Engineer: This site mixes acidic side chains with exposed aromatic and aliphatic ones, so a binder has to cover greasy surface without stranding charges. The target is an Smr/MutS family protein from a Candidatus Dojkabacteria bacterium.

Target sequence: MARQLNMQVFDAELDFHEFGIIDHADIEKILFEFIEDSHYYDKKNLLVITGKGNVVRPLVKKLLAQNPLVKKFKQAGYFSGQEGAFEVELY

Starting 77-residue minibinder: QEELRREIELSAGVQQLRISPRGRAYFKVGGRLLSVRPPPPGASPEAREAFKARARARILAEAAEIDPALAERLEAQ

This is the structural model for those sequences.
Amino acid sequence: MARQLNMQVFDAELDFHEFGIIDHADIEKILFEFIEDSHYYDKKNLLVITGKGNVVRPLVKKLLAQNPLVKKFKQAGYFSGQEGAFEVELY
Amino acid sequence: QEELRREIELSAGVQQLRISPRGRAYFKVGGRLLSVRPPPPGASPEAREAFKARARARILAEAAEIDPALAERLEAQ
Repeated sequence: MARQLNMQVFDAELDFHEFGIIDHADIEKILFEFIEDSHYYDKKNLLVITGKGNVVRPLVKKLLAQNPLVKKFKQAGYFSGQEGAFEVELY
Repeated sequence: QEELRREIELSAGVQQLRISPRGRAYFKVGGRLLSVRPPPPGASPEAREAFKARARARILAEAAEIDPALAERLEAQ
């Protein structure tokens, strides 16, 4: 299998698979802190890896849409995780 | 970094820990999520020990609120 190539350089990455079993409040706290920290350090292009499940991905999508620091976000490209990740741009 | 993660990985009851070398370190104590800011990469041994002490103190404090028996087990380590 060809090695995955990251065709876009991201300033920071958050991968929810690294946390094991977490609830909705945990997801909210983790994502909020990641965005606040990224904004503080002037990191504007972010990758958020959620997986394709029915809990993390829908909640993260909702939270990204609600966060005033998020300028825009979209499903990640082919080489960045596709349906299991979001590309996020901050103001 | 992985080495910072290994330095403060703790006993059973706290095994759902994540330490990010470029962000916050996350610990789970009795189902509650805690976060602590680790020292930057390349920090002195003293800064790393201070971080471990700070993280341990927060973990013990949270454990004591949730389950004193858990706190006692963690202090014994």

Analyst: Every structure and binding effect here is a computer prediction, and none is measured. The starting binder presents a small sheet to a target helix and neighboring loop. Binder Tyr26 lies against target Phe19, Ile30 and Glu33, while Arg18, Arg24, Lys28 and Arg37 pair with target carboxylates.

Engineer: Is the Glu9Gly/Arg22Phe variant a stronger or a weaker binder than the start?

Analyst: Stronger, by prediction, and it becomes the current lead. Both positions are in binder loops, and neither original residue holds a steady contact. Gly9 still has none, but as the pose shifts, Phe22 settles against target Ala12, Phe34, Asp37, Ser38, Tyr41 and Lys43. Burying a ring in that partly aromatic patch plausibly helps, although the mutations arrive together.

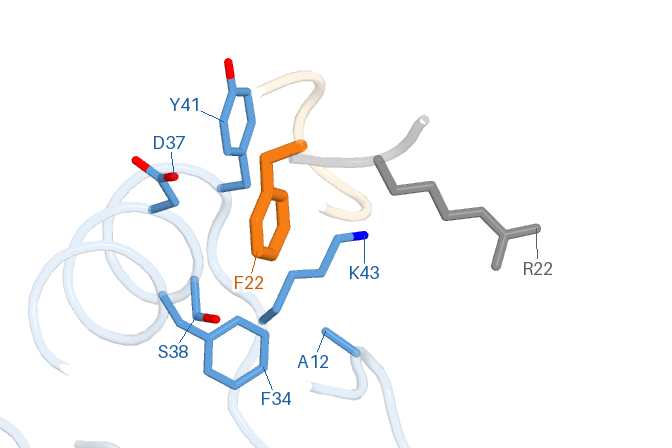
Binder Arg22Phe near target Ala12, Phe34, Asp37, Ser38, Tyr41 and Lys43, with the old side chain gray, the new one orange and target residues blue. These views use one predicted model apiece and draw its polar contacts as dashes; the discussion ignores those that don't recur across predictions.

Engineer: What is your best estimate for Leu33Met: does it strengthen, weaken or preserve binding?

Analyst: Preserves it, by this estimate, so the lead keeps leucine. On the binder's third strand, Leu33 rests on target Asp26, Lys29 and Ile30. Methionine retains Asp26 and Ile30, and one flexible nonpolar chain seems to serve about as well as the branched one.

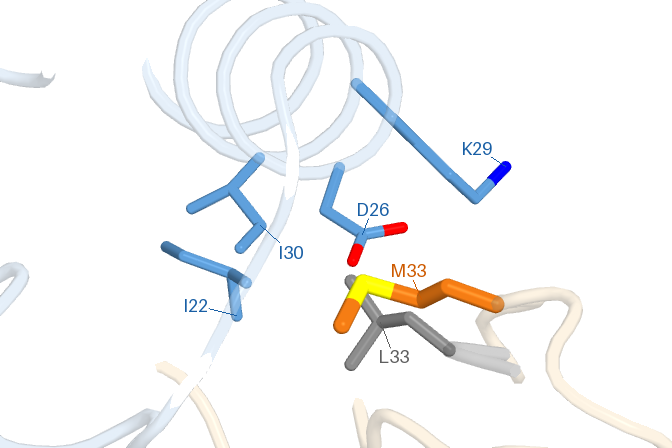
Binder Leu33Met with target Ile22, Asp26, Lys29 and Ile30.

Engineer: Tell me what Phe22Leu does to affinity.

Analyst: It leaves predicted affinity about unchanged, and Phe22 stays. Leucine gives up target Ala12 and Tyr41 but still covers Phe34, Asp37, Ser38 and Lys43. That suggests hydrophobic bulk matters more here than aromaticity.

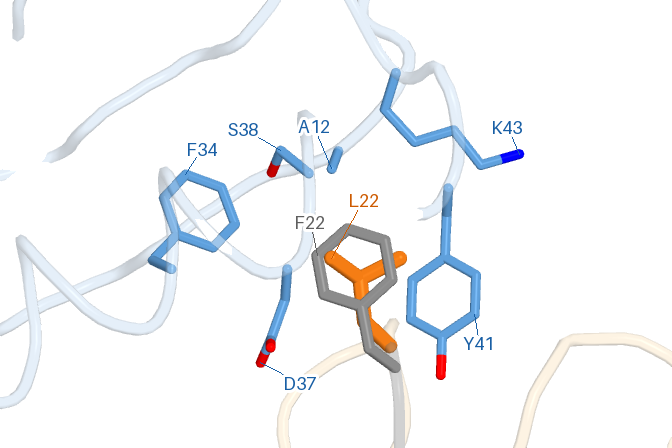
Binder Phe22Leu with target Ala12, Phe34, Asp37, Ser38, Tyr41 and Lys43.

Engineer: Relative to the current lead, is Arg18Gly/Leu33Arg tighter or looser?

Analyst: Tighter in the model, and both mutations carry forward. On the first strand, binder Arg18 loses its salt bridge to target Glu18, and glycine only grazes Phe19. Arg33 pairs with target Asp23 and Asp26 while lying along Ala25, Asp26 and Lys29. Binder Leu17 also gains a backbone-to-backbone hydrogen bond with target Gly20 and nestles against Ile22 and Asp26. Arginine suits that acidic corner, and glycine may let the strand approach, but their contributions cannot be separated.

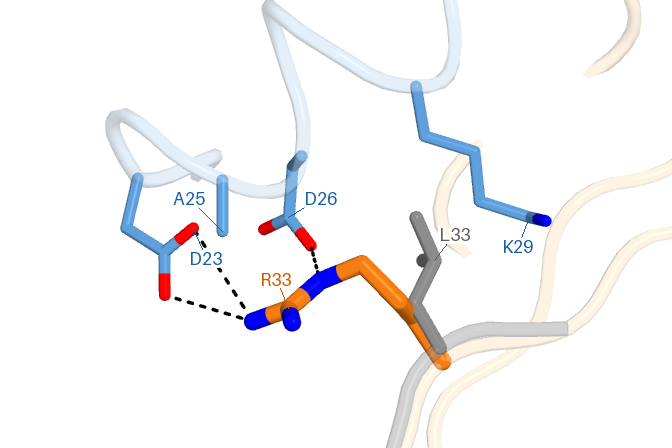
Binder Leu33Arg with target Asp23, Ala25, Asp26 and Lys29, the old binder laid onto the new pose.

Engineer: Would Phe22Arg be preferred over the current lead?

Analyst: No, the lead is predicted to bind better and stays. Restoring arginine to this binder loop keeps only target Phe34 and Asp37 from the patch that phenylalanine covers. A charged tip probably fits poorly there, which supports a real contribution from Phe22.

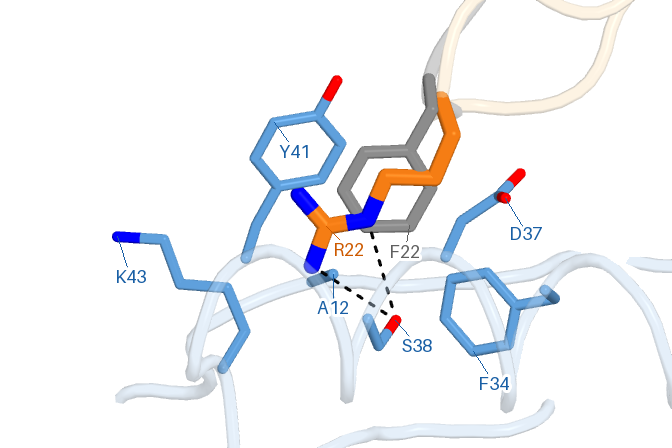
Binder Phe22Arg with target Ala12, Phe34, Asp37, Ser38, Tyr41 and Lys43.

Engineer: Which describes Ser20Phe, a stronger binder or a weaker one?

Analyst: A far weaker one, as computed, and it is dropped. Binder Ser20, on the first strand, just brushes target Phe19. With phenylalanine, no reliable bound arrangement emerges. I suspect there is no room for a ring, though without a pose that remains an inference.

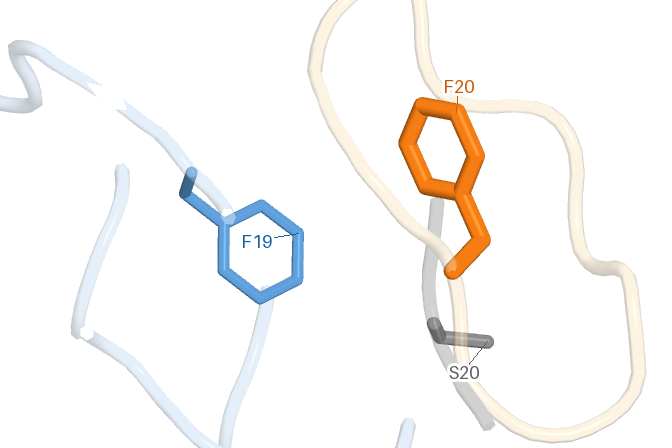
Binder Ser20Phe beside target Phe19.

Engineer: How do you estimate Arg33Lys affects binding?

Analyst: It weakens it greatly, by this estimate, so arginine stays. Lysine still forms salt bridges with target Asp23 and Asp26, but no longer lies against Ala25 or Lys29. Binder Leu17 also loses its packing on target Ile22 and Asp26, and binder Lys28 loses Asp23. Charge alone appears insufficient; arginine's longer reach and flat guanidinium may keep the neighborhood seated.

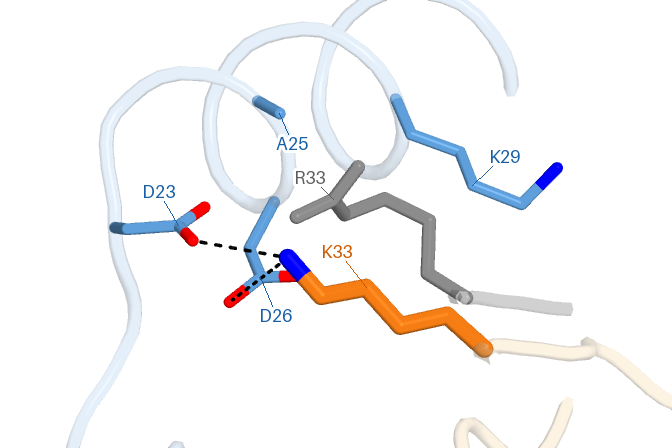
Binder Arg33Lys with target Asp23, Ala25, Asp26 and Lys29.

Engineer: What does Leu17Glu do to affinity?

Analyst: It lowers predicted affinity sharply and is not kept. Binder Leu17 bonds to target Gly20 through its backbone and covers Ile22 and Asp26 with its side chain. The glutamate variant yields no trustworthy pose. A carboxylate would probably be costly to bury against isoleucine and be repelled by the aspartate.

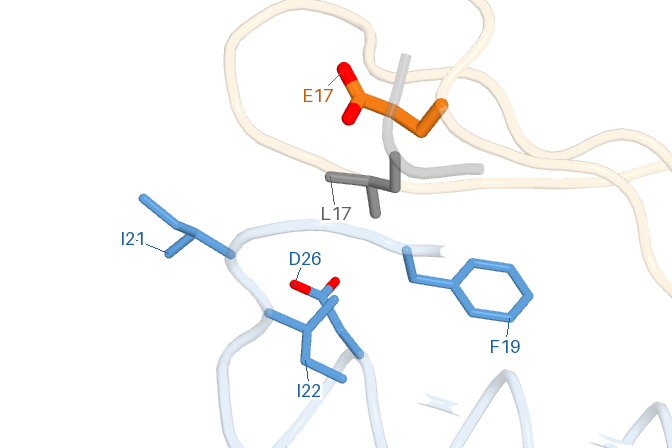
Binder Leu17Glu with target Phe19, Ile21, Ile22 and Asp26.

Engineer: Is Lys28Asn a tighter or a looser binder?

Analyst: Looser, the prediction says, so the lead stands. From the second strand, binder Lys28 forms salt bridges with target Asp23 and Asp26. Short, neutral asparagine makes no lasting contact, and binder Arg33 also slips off target Lys29. The position seems to need both reach and positive charge.

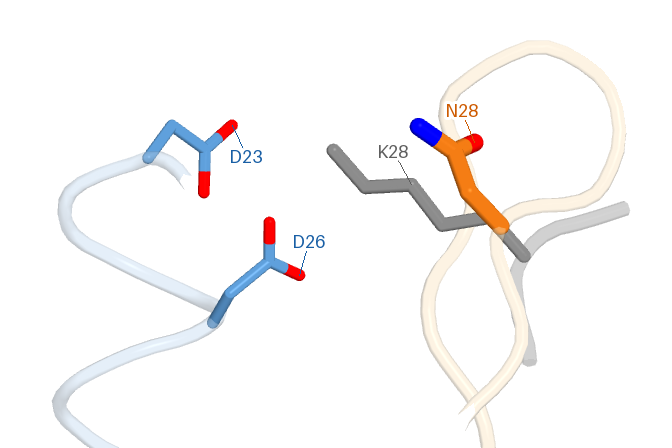
Binder Lys28Asn with target Asp23 and Asp26.

Engineer: Would you prefer Tyr26Leu/Arg33Ile for engaging the target?

Analyst: No, the current lead is expected to bind better, and neither mutation is retained. Binder Tyr26, on the second strand, lies over target Lys29, Ile30 and Glu33 and hydrogen-bonds to Glu33. Leucine touches Phe19 and Ile30 but cannot make that bond. Ile33 keeps contact with target Asp26 and Lys29 without the salt bridges, and binder Leu17 loses its backbone bond and packing. Either mutation, or both, could be responsible.

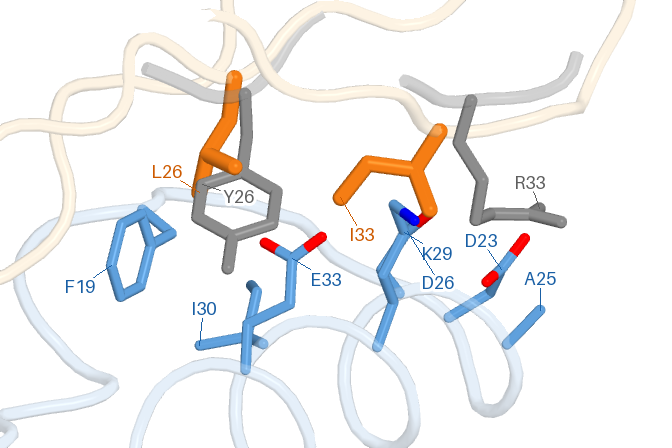
Binder Tyr26Leu/Arg33Ile with target Phe19, Asp23, Ala25, Asp26, Lys29, Ile30 and Glu33.

Engineer: Does binder Ala12Ser make a stronger or a weaker partner?

Analyst: A stronger one in the prediction, making it the current lead. Neither residue at this loop position steadily touches the target. Elsewhere, binder Pro41 gains contact with target Tyr41, and binder Arg37 loses its salt bridge to target Asp37. Serine might alter the loop's preferred shape, but the contacts give no clear cause.

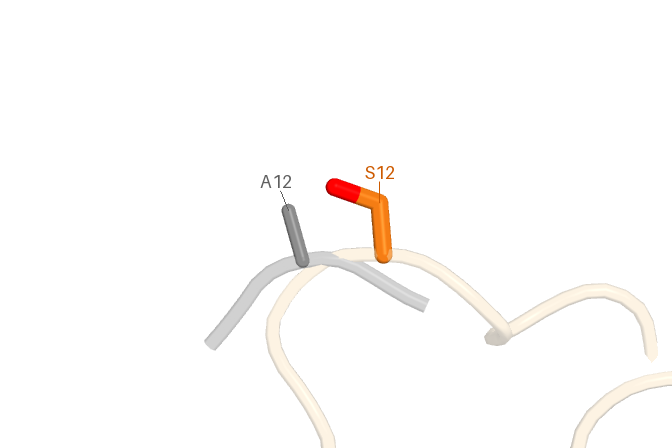
Binder Ala12Ser, with no target residue near enough to draw.

Engineer: By your estimate, does Ile8Leu/Ala53Arg strengthen, weaken or preserve binding?

Analyst: It roughly preserves predicted binding, and the lead is unchanged. These positions, on the binder's first and second helices, stay clear of the target before and after. Binder Arg24 and Arg37 gain contacts with target Asp37 while Pro41 leaves target Tyr41, with no evident net effect.

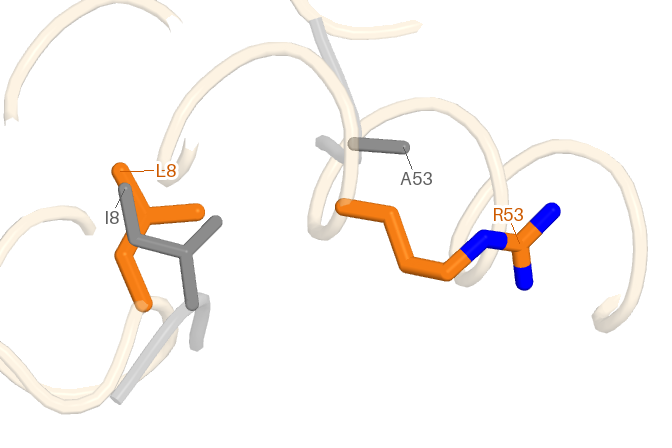
Binder Ile8Leu/Ala53Arg, with no target residue within drawing range.

Engineer: Tell me how Gln16Val changes affinity.

Analyst: It lowers computed affinity by a large margin, so glutamine remains. Neither side chain has a steady target contact, and the interface does not explain the loss. Position 16 adjoins binder Leu17 on the first strand, so a branched residue might disturb that strand's placement, but this is speculation.

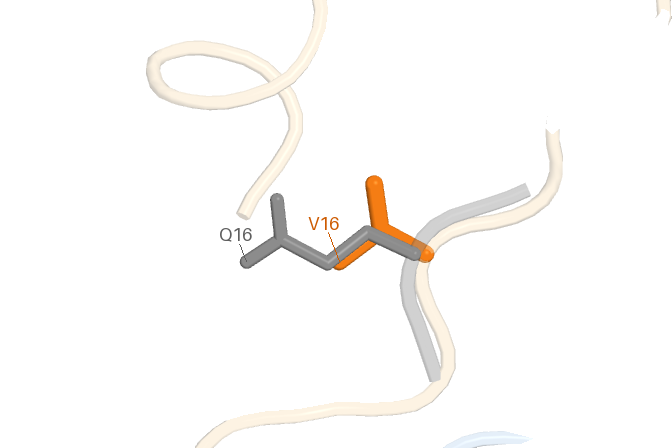
Binder Gln16Val, with no target residue close enough to show.

Engineer: Is Lys52Arg tighter or looser than the current lead?

Analyst: Looser as modelled, and it is set aside. Neither residue engages the target from this spot on the binder's second helix. Binder Arg37 regains target Asp37 and Pro41 loses target Tyr41, but that exchange also accompanies the neutral Ile8Leu/Ala53Arg variant, so it is a poor explanation.

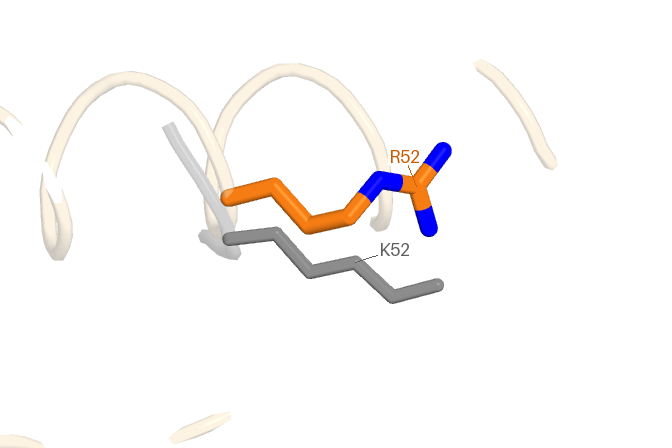
Binder Lys52Arg, the old binder laid onto the new pose, with no target residue near enough to draw.

Engineer: Would Phe22Thr be preferred?

Analyst: No, the prediction favors the lead, which keeps Phe22. Threonine hydrogen-bonds to target Asp37 and touches Phe34 and Asp37, but leaves Ala12, Ser38, Tyr41 and Lys43. Binder Arg24 and Arg37 pick up target Asp37, and Pro41 loses target Tyr41. Taken with leucine and arginine, this suggests that nonpolar coverage outweighs an added polar bond here.

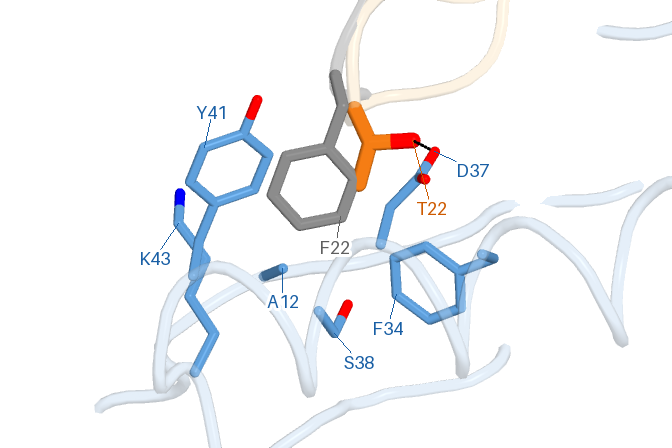
Binder Phe22Thr with target Ala12, Phe34, Asp37, Ser38, Tyr41 and Lys43.

Engineer: Is the Tyr26Glu variant stronger or weaker?

Analyst: Much weaker by prediction, and it is discarded. Tyrosine's ring covers target Lys29, Ile30 and Glu33, with a hydrogen bond to Glu33. With glutamate, the model finds no dependable complex. The likely trouble is losing the ring while putting a negative charge beside the target's own glutamate.

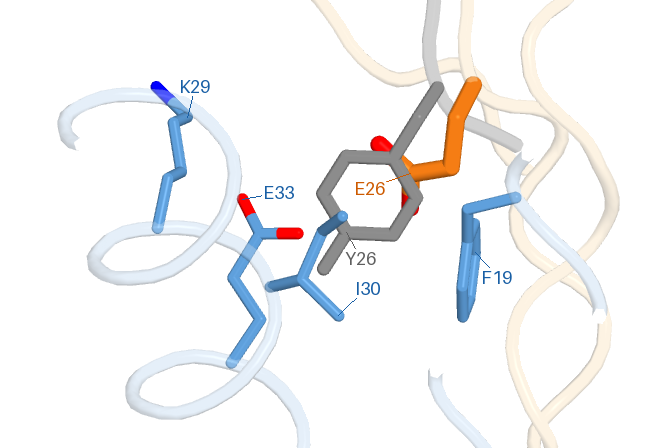
Binder Tyr26Glu with target Phe19, Lys29, Ile30 and Glu33.

Engineer: What is your estimate for the effect of Glu62Leu on binding?

Analyst: Strengthens it, by this estimate, and this variant becomes the current lead. Position 62 is on the binder's second helix and holds no steady target contact either way. Leucine could stabilize the helix, or removing an acid could suit this acidic site, but the contacts establish neither.

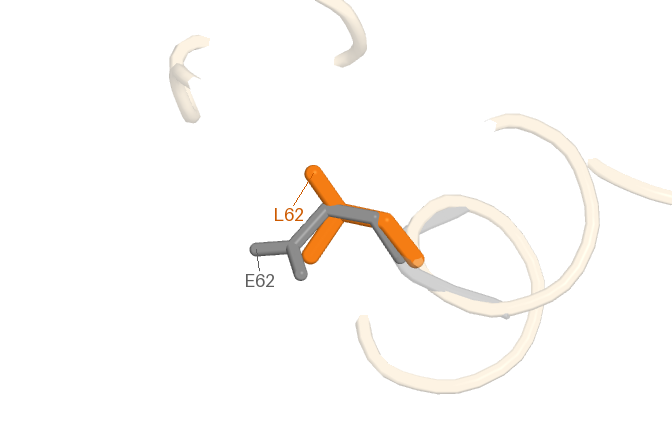
Binder Glu62Leu, with no target residue close enough to draw.

Engineer: What does Leu17Gly/Leu34Tyr do to affinity?

Analyst: It cuts predicted affinity severely, so both leucines stay. Binder Gly17 loses the backbone bond to target Gly20 and the packing on Ile22 and Asp26, merely skimming Phe19. On the third strand, Tyr34 hardly reaches target Lys29, just like Leu34. Position 17 is the likelier cause, given Leu17Glu, but tyrosine's effect is not isolated.

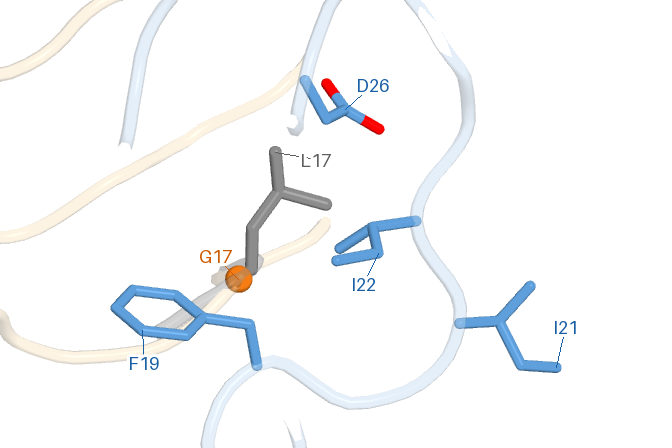
Binder Leu17Gly with target Phe19, Ile21, Ile22 and Asp26.

Engineer: Which design comes out best overall?

Analyst: The one carrying Glu9Gly/Ala12Ser/Arg18Gly/Arg22Phe/Leu33Arg/Glu62Leu. It is predicted to bind far better than the start, with a confidently modelled interface.

Final sequence: QEELRREIGLSSGVQQLGISPFGRAYFKVGGRRLSVRPPPPGASPEAREAFKARARARILALAAEIDPALAERLEAQ

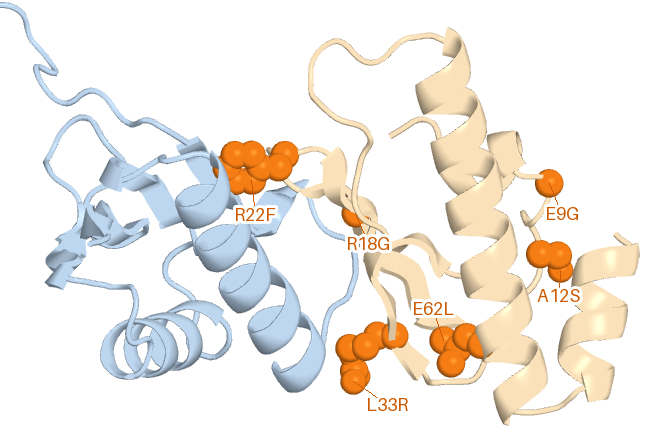
The whole final complex, with the target pale blue, the binder pale orange and side chains that differ from the start as orange spheres.

Engineer: So what does this target want from a binder?

Analyst: The predictions favor a sizeable hydrophobe at binder position 22, phenylalanine or leucine, over the patch around target Phe34, with neighboring Pro21 against target Glu13, Leu14 and Phe34. They favor Leu17 against target Ile22, its backbone bonded to Gly20, and Tyr26 covering target Ile30 while bonding to Glu33. The acidic residues call for long cations: binder Lys28 and Arg33 at target Asp23 and Asp26, and Arg24 at target Asp37. Binder Ser35 adds a hydrogen bond to target Glu33.

The predictions disfavor glutamate at binder positions 17 and 26, a bulky ring at 20, arginine or threonine at 22, asparagine at 28 and lysine in place of Arg33. Away from the contacts they favor Ser12 and Leu62 and keeping Gln16 and Lys52, for reasons the modelled interface does not reveal.